Shaping a minibinder against RsfS

The starting design is an 87-residue helical minibinder that rests its second and third helices, and the loop between them, on the ribosomal silencing factor RsfS from Neorickettsia. All structures and binding effects here come from computation, not experiment.

Target sequence: MESEIVSLILEKLSKHKGDDIKVYGGRGMTGCMIVASSESHKQVKVLANFIVDLIREHGFFCKLEGYDSANWILIDMGEVMVHLFKNDVREYYEVDKLWS

Starting design: MELSPETERLKRELRRLLSRYRGLVARAYRRLEGREPTEEEVAEVISRRVSQLAILAEFARRNGFSRETRVRWARRYIEIVVRRLAR

Modelled complex:
């Protein structure tokens, strides 16, 4: 299906030093949640910008939420959701335990 | 964290959804604990997981996420969990 965009998102996150990159759910477009985090609000926004640009360059639509506060930015493509957290927020709310 | 009325309603909906899969929850419990759970133990596992999800949904609400997005995210979470329980 469109698992290529998921792979490209993961590569982009890795290239720009997203922390603790995890994939939950299916590896294809259906039900995929990608989670990464970063040290500062500024870096969370920078990662979000790179990912949104990548998505749109490949002809996909996405909805961006939480950008202003950048504690948790969600890039919602429908079947794929990319979650970008500030590191301390991810830890405090034990985000990864929700998926275990 | 104190949940808004909107998040409380979402929490109840998610509890109903996950409870449809109580058999899978019981199976996962058995694999981890080595015994059959009671109905009360299954309900508690469900309640605890839904409560954790509701806390994060409330955080999302406080950080400006739309209601539509929070609902979509929470239902997607349930689908992923159910898929893992079915393994």

The binder's second helix covers the target's Trp72, Tyr93 and Leu98, while its third crosses the target's Met33, Met81 and Trp99. Below, mutated residues are always the binder's, and the partners they touch are the target's. Each new design is compared with the working design, the best so far.

What happens with methionine in place of Leu53, leucine in place of Phe65 and lysine in place of Arg72? Leu53 grazes Leu98, Phe65 rests on Glu65, Gly66, Trp72 and Leu74, and Arg72 forms a salt bridge with Asp76. Computed binding holds steady, so the starting design stays. Leucine keeps all those partners but Gly66, and lysine keeps the bridge, probably preserving the essential chemistry.

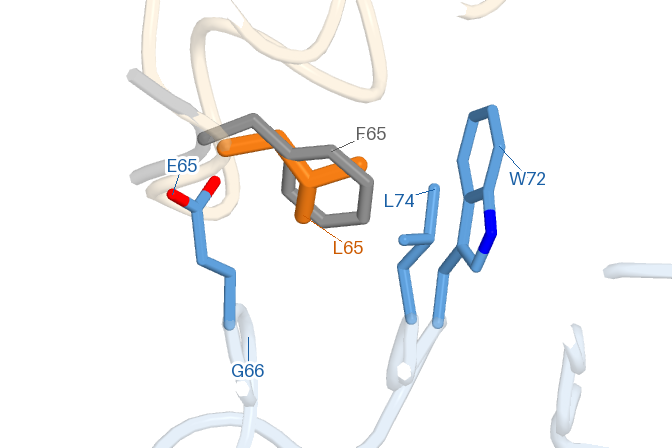
Leucine (orange) in place of Phe65 (gray), with the target's Glu65, Gly66, Trp72 and Leu74 (blue). These views use one predicted model apiece and draw its polar contacts as dashes; the text goes by what most predictions agree on, which may be fewer bonds.

How about valine in place of Arg49 and methionine in place of Leu56? Arg49 hydrogen-bonds to the backbone of Leu98 and Ser100, and Leu56 lies against Trp72, Tyr93 and Leu98. Computed binding goes down. Methionine keeps leucine's partners, but valine makes no lasting contact, so its short reach may contribute.

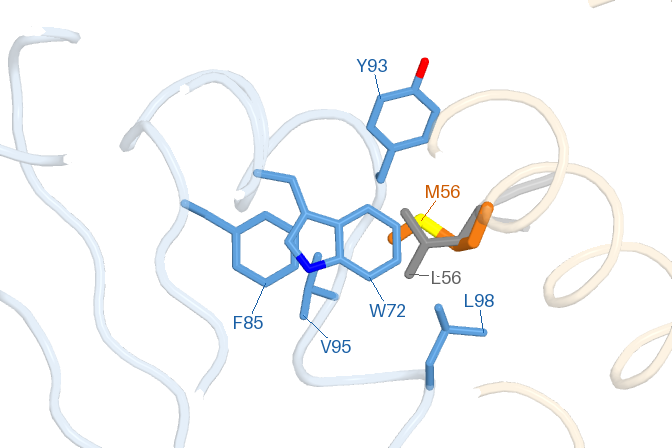
Methionine in place of Leu56, near the target's Trp72, Tyr93 and Leu98.

What if leucine in place of Phe65 comes with isoleucine in place of Val81 and alanine in place of Arg84? Val81 skims Leu98, and Arg84 hydrogen-bonds to Trp99's backbone. Down goes computed binding. Isoleucine adds little and alanine cannot make that bond, a plausible cost since leucine at 65 was tolerated earlier.

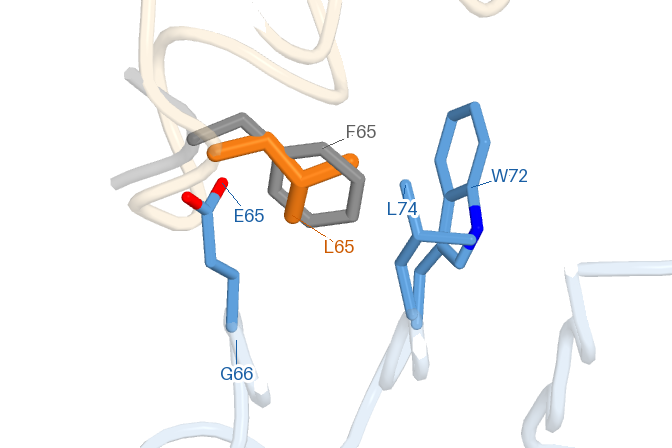
Leucine in place of Phe65, beside the target's Glu65, Trp72 and Leu74.

What comes of phenylalanine in place of Leu53 and methionine in place of Tyr77? Leu53 only brushes Leu98, while Tyr77 touches Leu98 and Trp99 and hydrogen-bonds to Leu98's backbone. Computed binding is essentially unchanged. Phenylalanine settles against Leu98, and methionine trades the bond for contact with Met33, so nonpolar packing may compensate.

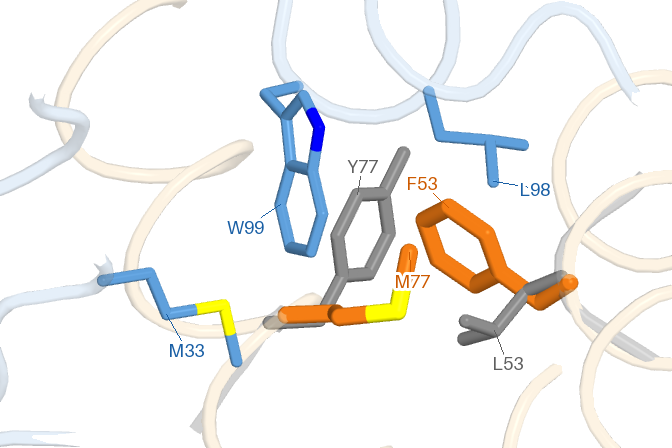
Methionine in place of Tyr77 and phenylalanine in place of Leu53, with the target's Met33, Leu98 and Trp99.

How does the loop take serine in place of Gly64 and isoleucine in place of Phe65? Gly64 hardly meets Glu65, while Phe65 covers the patch around Trp72 and Leu74. Computed binding stays level. Serine remains marginal, and isoleucine still reaches Glu65, Trp72 and Leu74, suggesting that a ring is optional here.

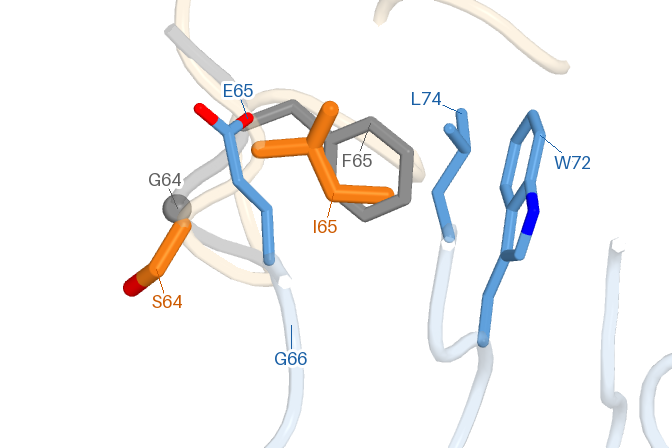
Isoleucine in place of Phe65 and serine in place of Gly64, with the target's Glu65, Gly66, Trp72 and Leu74.

What about threonine in place of Arg49, tyrosine in place of Phe59 and asparagine in place of Ser66? Arg49 holds the target's tail, Phe59 sits among Asn71, Trp72, Val89 and Tyr93, and Ser66 hydrogen-bonds to Lys63 and Glu65. Computed binding goes down. Threonine slips out of contact, tyrosine loses Asn71, and asparagine bonds to Glu65 only through its own backbone. Any of these could matter.

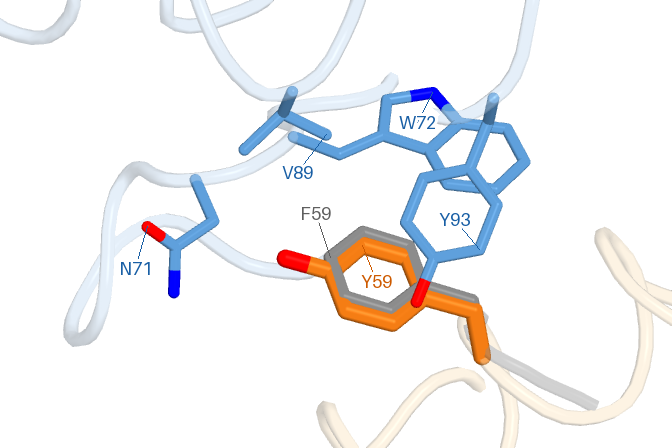
Tyrosine in place of Phe59, among the target's Asn71, Trp72, Val89 and Tyr93.

What follows from leucine in place of Phe65, tyrosine in place of Arg72 and asparagine in place of Ile80? Phe65 covers Trp72 and Leu74, Arg72 pairs with Asp76, and Ile80 meets Gly25, Met33 and Trp99. This sends computed binding down. Leucine now holds only Trp72, tyrosine forfeits the salt bridge, and polar asparagine leaves a largely greasy patch, all likely costs.

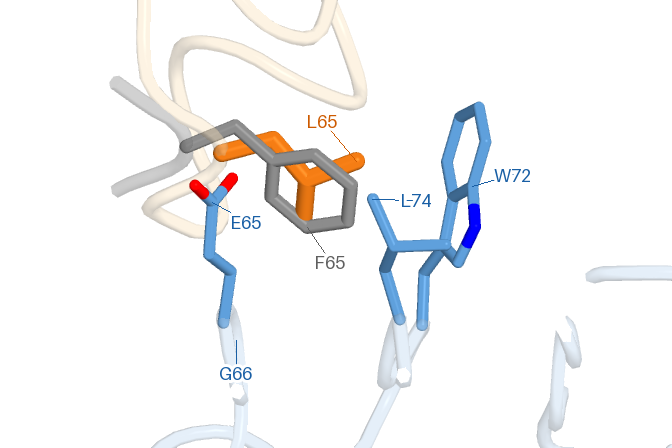
Leucine in place of Phe65, shown with the target's Glu65, Gly66, Trp72 and Leu74.

Where do valine in place of Leu56 and glutamine in place of Glu68 lead? Leu56 spans Trp72, Tyr93 and Leu98, while Glu68 grazes Lys63. Computed binding goes down. The shorter valine misses Tyr93, which may explain it, though glutamine also removes a negative charge near Lys63.

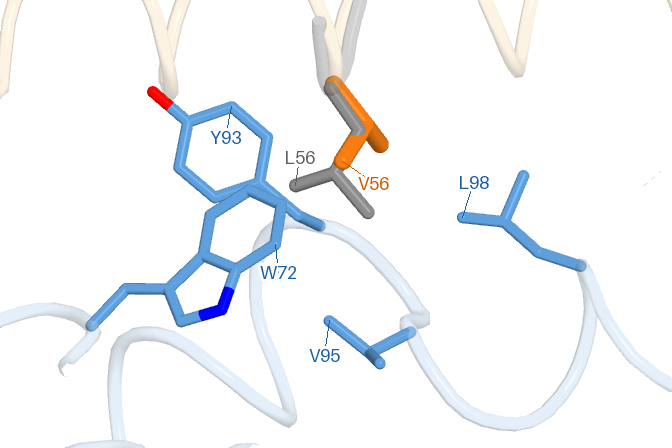
Valine in place of Leu56, near the target's Trp72, Tyr93 and Leu98.

What is the effect of asparagine in place of Ser66, lysine in place of Arg72 and asparagine in place of Arg83? Ser66 bonds to Lys63 and Glu65, Arg72 pairs with Asp76, and Arg83 skims Gly25, Thr30 and Gly31. Computed binding hardly moves. Asn66 still bonds to Glu65 and lysine to Asp76, so the main polar links seem preserved, while Asn83 gives up only faint contacts.

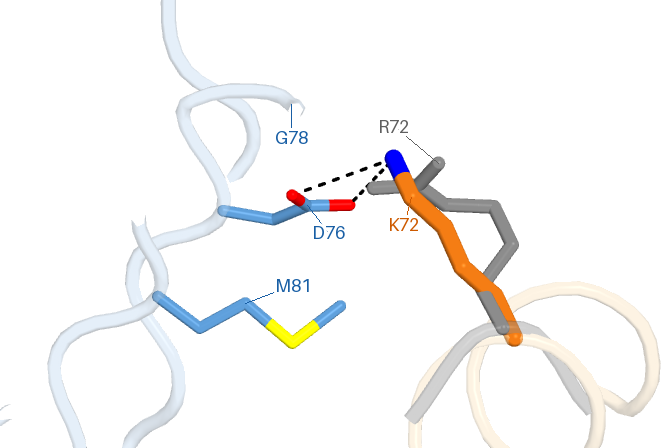
Lysine in place of Arg72, with the target's Asp76, Gly78 and Met81.

And tyrosine in place of Phe59, proline in place of Phe65 and glycine in place of Tyr77? All the original rings lie against the target, the phenylalanines on Trp72 and the tyrosine on Leu98 and Trp99. Computed binding goes down sharply. The binder cannot be placed reliably, so contacts offer no explanation. Proline might distort the loop, and glycine might loosen the third helix.

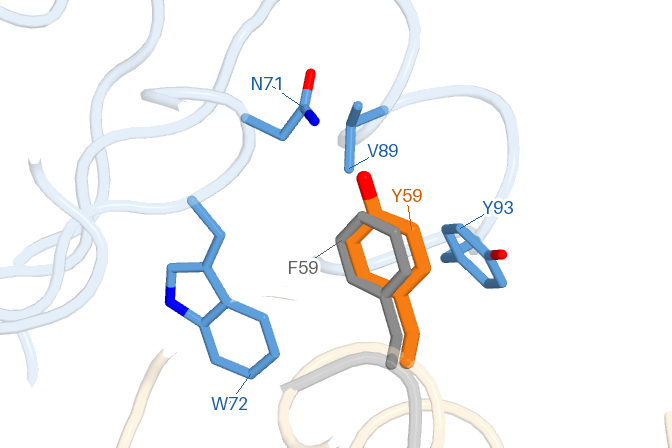
Tyrosine in place of Phe59, with the target's Asn71, Trp72, Val89 and Tyr93.

How do alanine in place of Arg49 and tyrosine in place of Arg76 fare? Arg49 bonds to the target's tail, while Arg76 bonds to the backbone of Gly78 and Glu79 and pairs with Glu79's charge. Computed binding goes down. Alanine just brushes Leu98, and tyrosine fits against Gly31, Met33 and Met81 but loses the salt bridge and the Gly78 bond. Either lost arginine could be responsible.

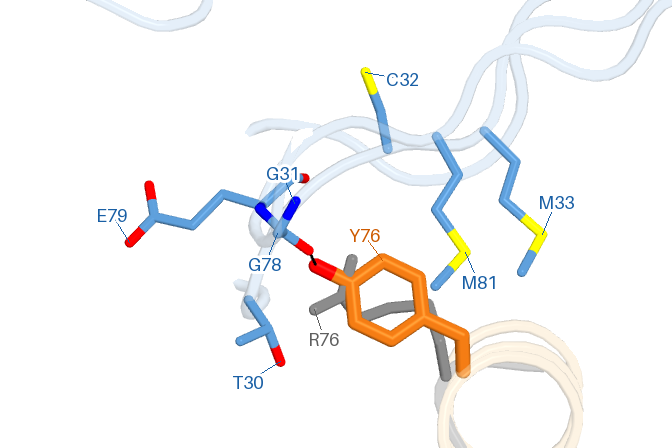
Tyrosine in place of Arg76, near the target's Gly31, Met33, Gly78, Glu79 and Met81.

What of lysine in place of Arg49, which bonds to Leu98 and Ser100, with asparagine in place of the peripheral Arg83? Computed binding stays about the same. Asparagine makes no lasting contact and lysine only skims Ser100, so length or positive charge at 49 may matter more than particular hydrogen bonds.

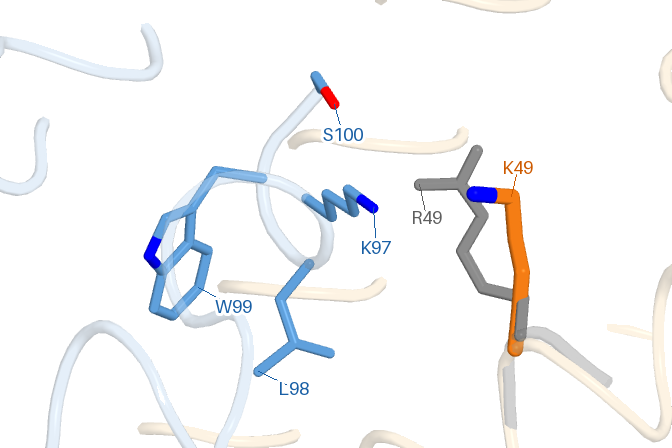
Lysine in place of Arg49, beside the target's Leu98, Trp99 and Ser100.

What happens with lysine in place of Arg27 and alanine in place of Trp73? The binder's Arg27 has no stable partner, whereas Trp73 covers Met33, Trp72, Met81 and His83. Computed binding shows no real change. Lysine stays clear and alanine merely grazes Met81, but the binder's Arg76 now meets Met81. The large ring appears dispensable.

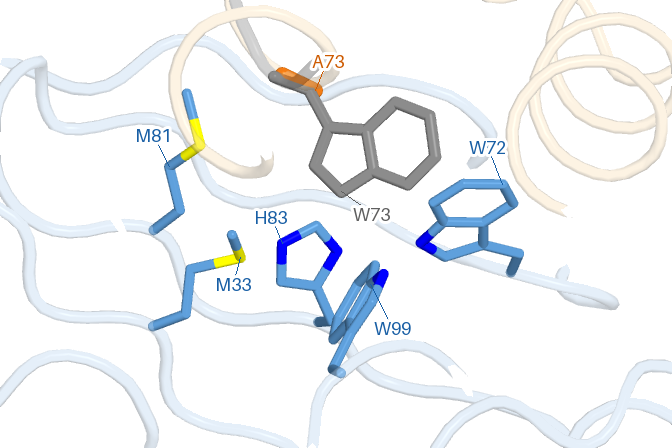
Alanine in place of Trp73, with the target's Met33, Trp72, Met81 and His83.

How about tyrosine in place of Gln52, which brushes Leu98, and leucine in place of Ile80, which meets Gly25, Met33 and Trp99? Computed binding remains level. Tyrosine lies against Leu98 and bonds to the backbone of Tyr93 and Glu94, while leucine loses Trp99. Gain and loss may cancel.

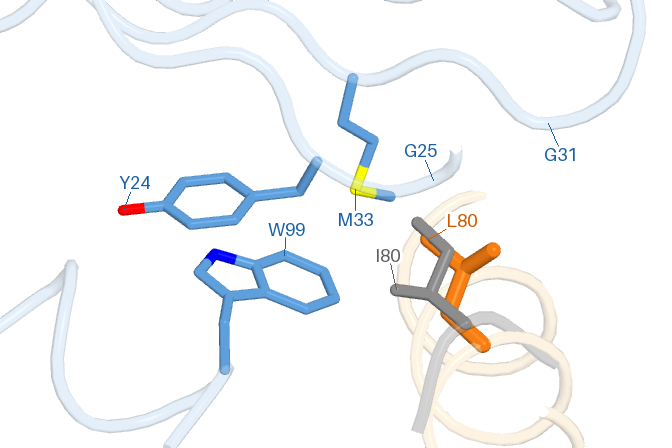
Leucine in place of Ile80, near the target's Gly25, Met33 and Trp99.

What comes of valine in place of Trp73 and phenylalanine in place of Tyr77? Trp73 stretches from Met33 to His83, and Tyr77 touches Leu98 and Trp99. Computed binding goes up, and this becomes the working design. Valine keeps Trp72, Met81 and His83, phenylalanine trades tyrosine's hydrogen bond for contact with Met33, and the binder's Arg76 gains a bond to Cys32's backbone. Together, the smaller side chains may let the helix seat better.

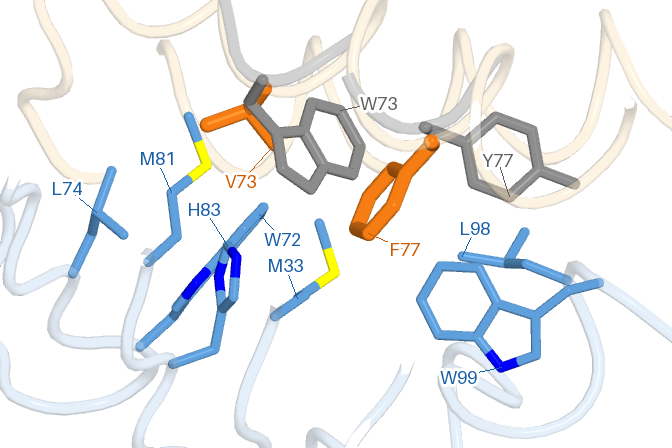
Valine in place of Trp73 and phenylalanine in place of Tyr77, with the target's Met33, Trp72, Met81, His83, Leu98 and Trp99.

On this new base, what about methionine in place of Gln52, glutamine in place of Phe65 and glutamate in place of Ser66? Gln52 skims Leu98, Phe65 covers Trp72 and Leu74, and Ser66 bonds to Glu65. Computed binding goes down. Methionine gains Lys97 and Leu98, but glutamine scarcely engages the nonpolar patch. Glutamate pairs with Lys63 yet sits near the like-charged Glu65, so both loop mutations are suspects.

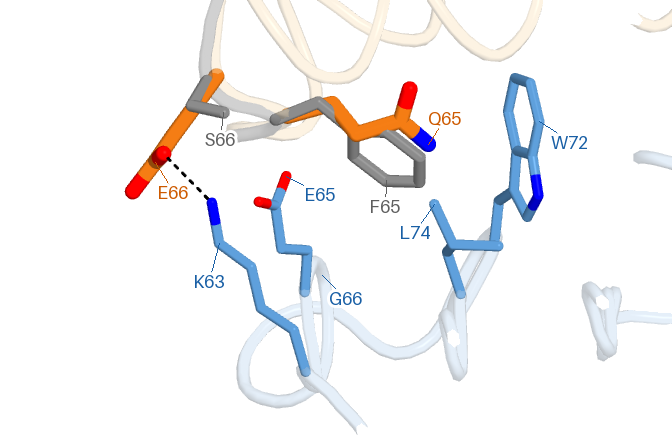
Glutamine in place of Phe65 and glutamate in place of Ser66, with the target's Lys63, Glu65, Trp72 and Leu74.

What follows from lysine in place of Arg49, tryptophan in place of Phe65 and glutamate in place of Arg83? Arg49 bonds to Leu98 and Ser100, Phe65 rests on Trp72 and Leu74, and Arg83 grazes Gly25. Computed binding goes up, and all three mutations join the working design. Lysine keeps the Leu98 bond, and glutamate lies loosely near the target's Arg27. Tryptophan covers the patch and hydrogen-bonds to Trp72's backbone, a plausible benefit, though no design isolates it.

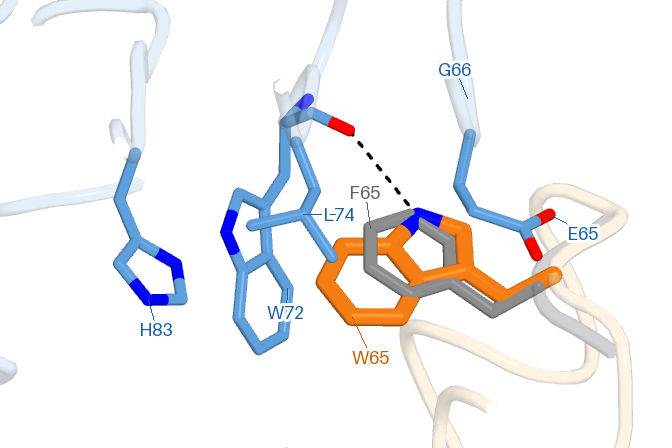
Tryptophan in place of Phe65, with the target's Glu65, Trp72, Leu74 and His83.

What about tryptophan in place of Gln52, isoleucine in place of Phe59 and tryptophan in place of Phe77? Gln52 now bonds to the backbone of Tyr93 and Glu94, Phe59 sits among Asn71, Trp72, Val89 and Tyr93, and Phe77 meets Met33, Trp72, His83, Leu98 and Trp99. Computed binding goes down steeply. Trp52 loses those bonds, isoleucine misses Asn71 and Val89, and Trp77 loses His83 and Leu98. The binder's Ile55 and Leu56 also leave Tyr93, suggesting that the added bulk displaces the second helix.

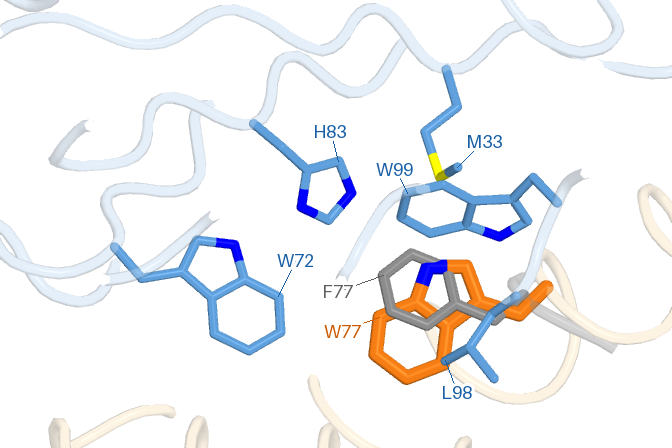
Tryptophan in place of Phe77, among the target's Met33, Trp72, His83, Leu98 and Trp99.

The best design overall carries Lys49, Trp65, Val73, Phe77 and Glu83. Its computed binding is above that of the start, and its interface is predicted with confidence.

Final design: MELSPETERLKRELRRLLSRYRGLVARAYRRLEGREPTEEEVAEVISRKVSQLAILAEFARRNGWSRETRVRVARRFIEIVVERLAR

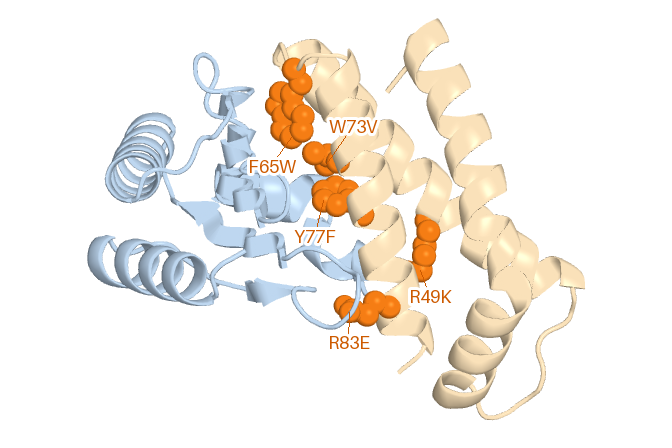
The final complex, with the target pale blue, the binder pale orange and the side chains that differ from the start as orange spheres.

Because mutations came in groups, preferences at single positions remain inferences. The predictions favor a closely fitted nonpolar core: the binder's Leu56 and Phe59 against the target's Trp72 and Tyr93, a small side chain such as valine at 73 beside phenylalanine at 77, and isoleucine or leucine at 80 against the target's Met33. Position 65 suits a sizeable hydrophobic residue, with tryptophan in the best design.

Around that core, the predictions favor long, positive side chains at binder positions 49, 72, 76 and 84, facing the target's tail, Asp76 and the backbone around Gly78. They lean against short residues at 49, replacing Leu56 or Phe59, glutamine or proline at 65, glutamate at 66, asparagine at 80, and either glycine or tryptophan at 77.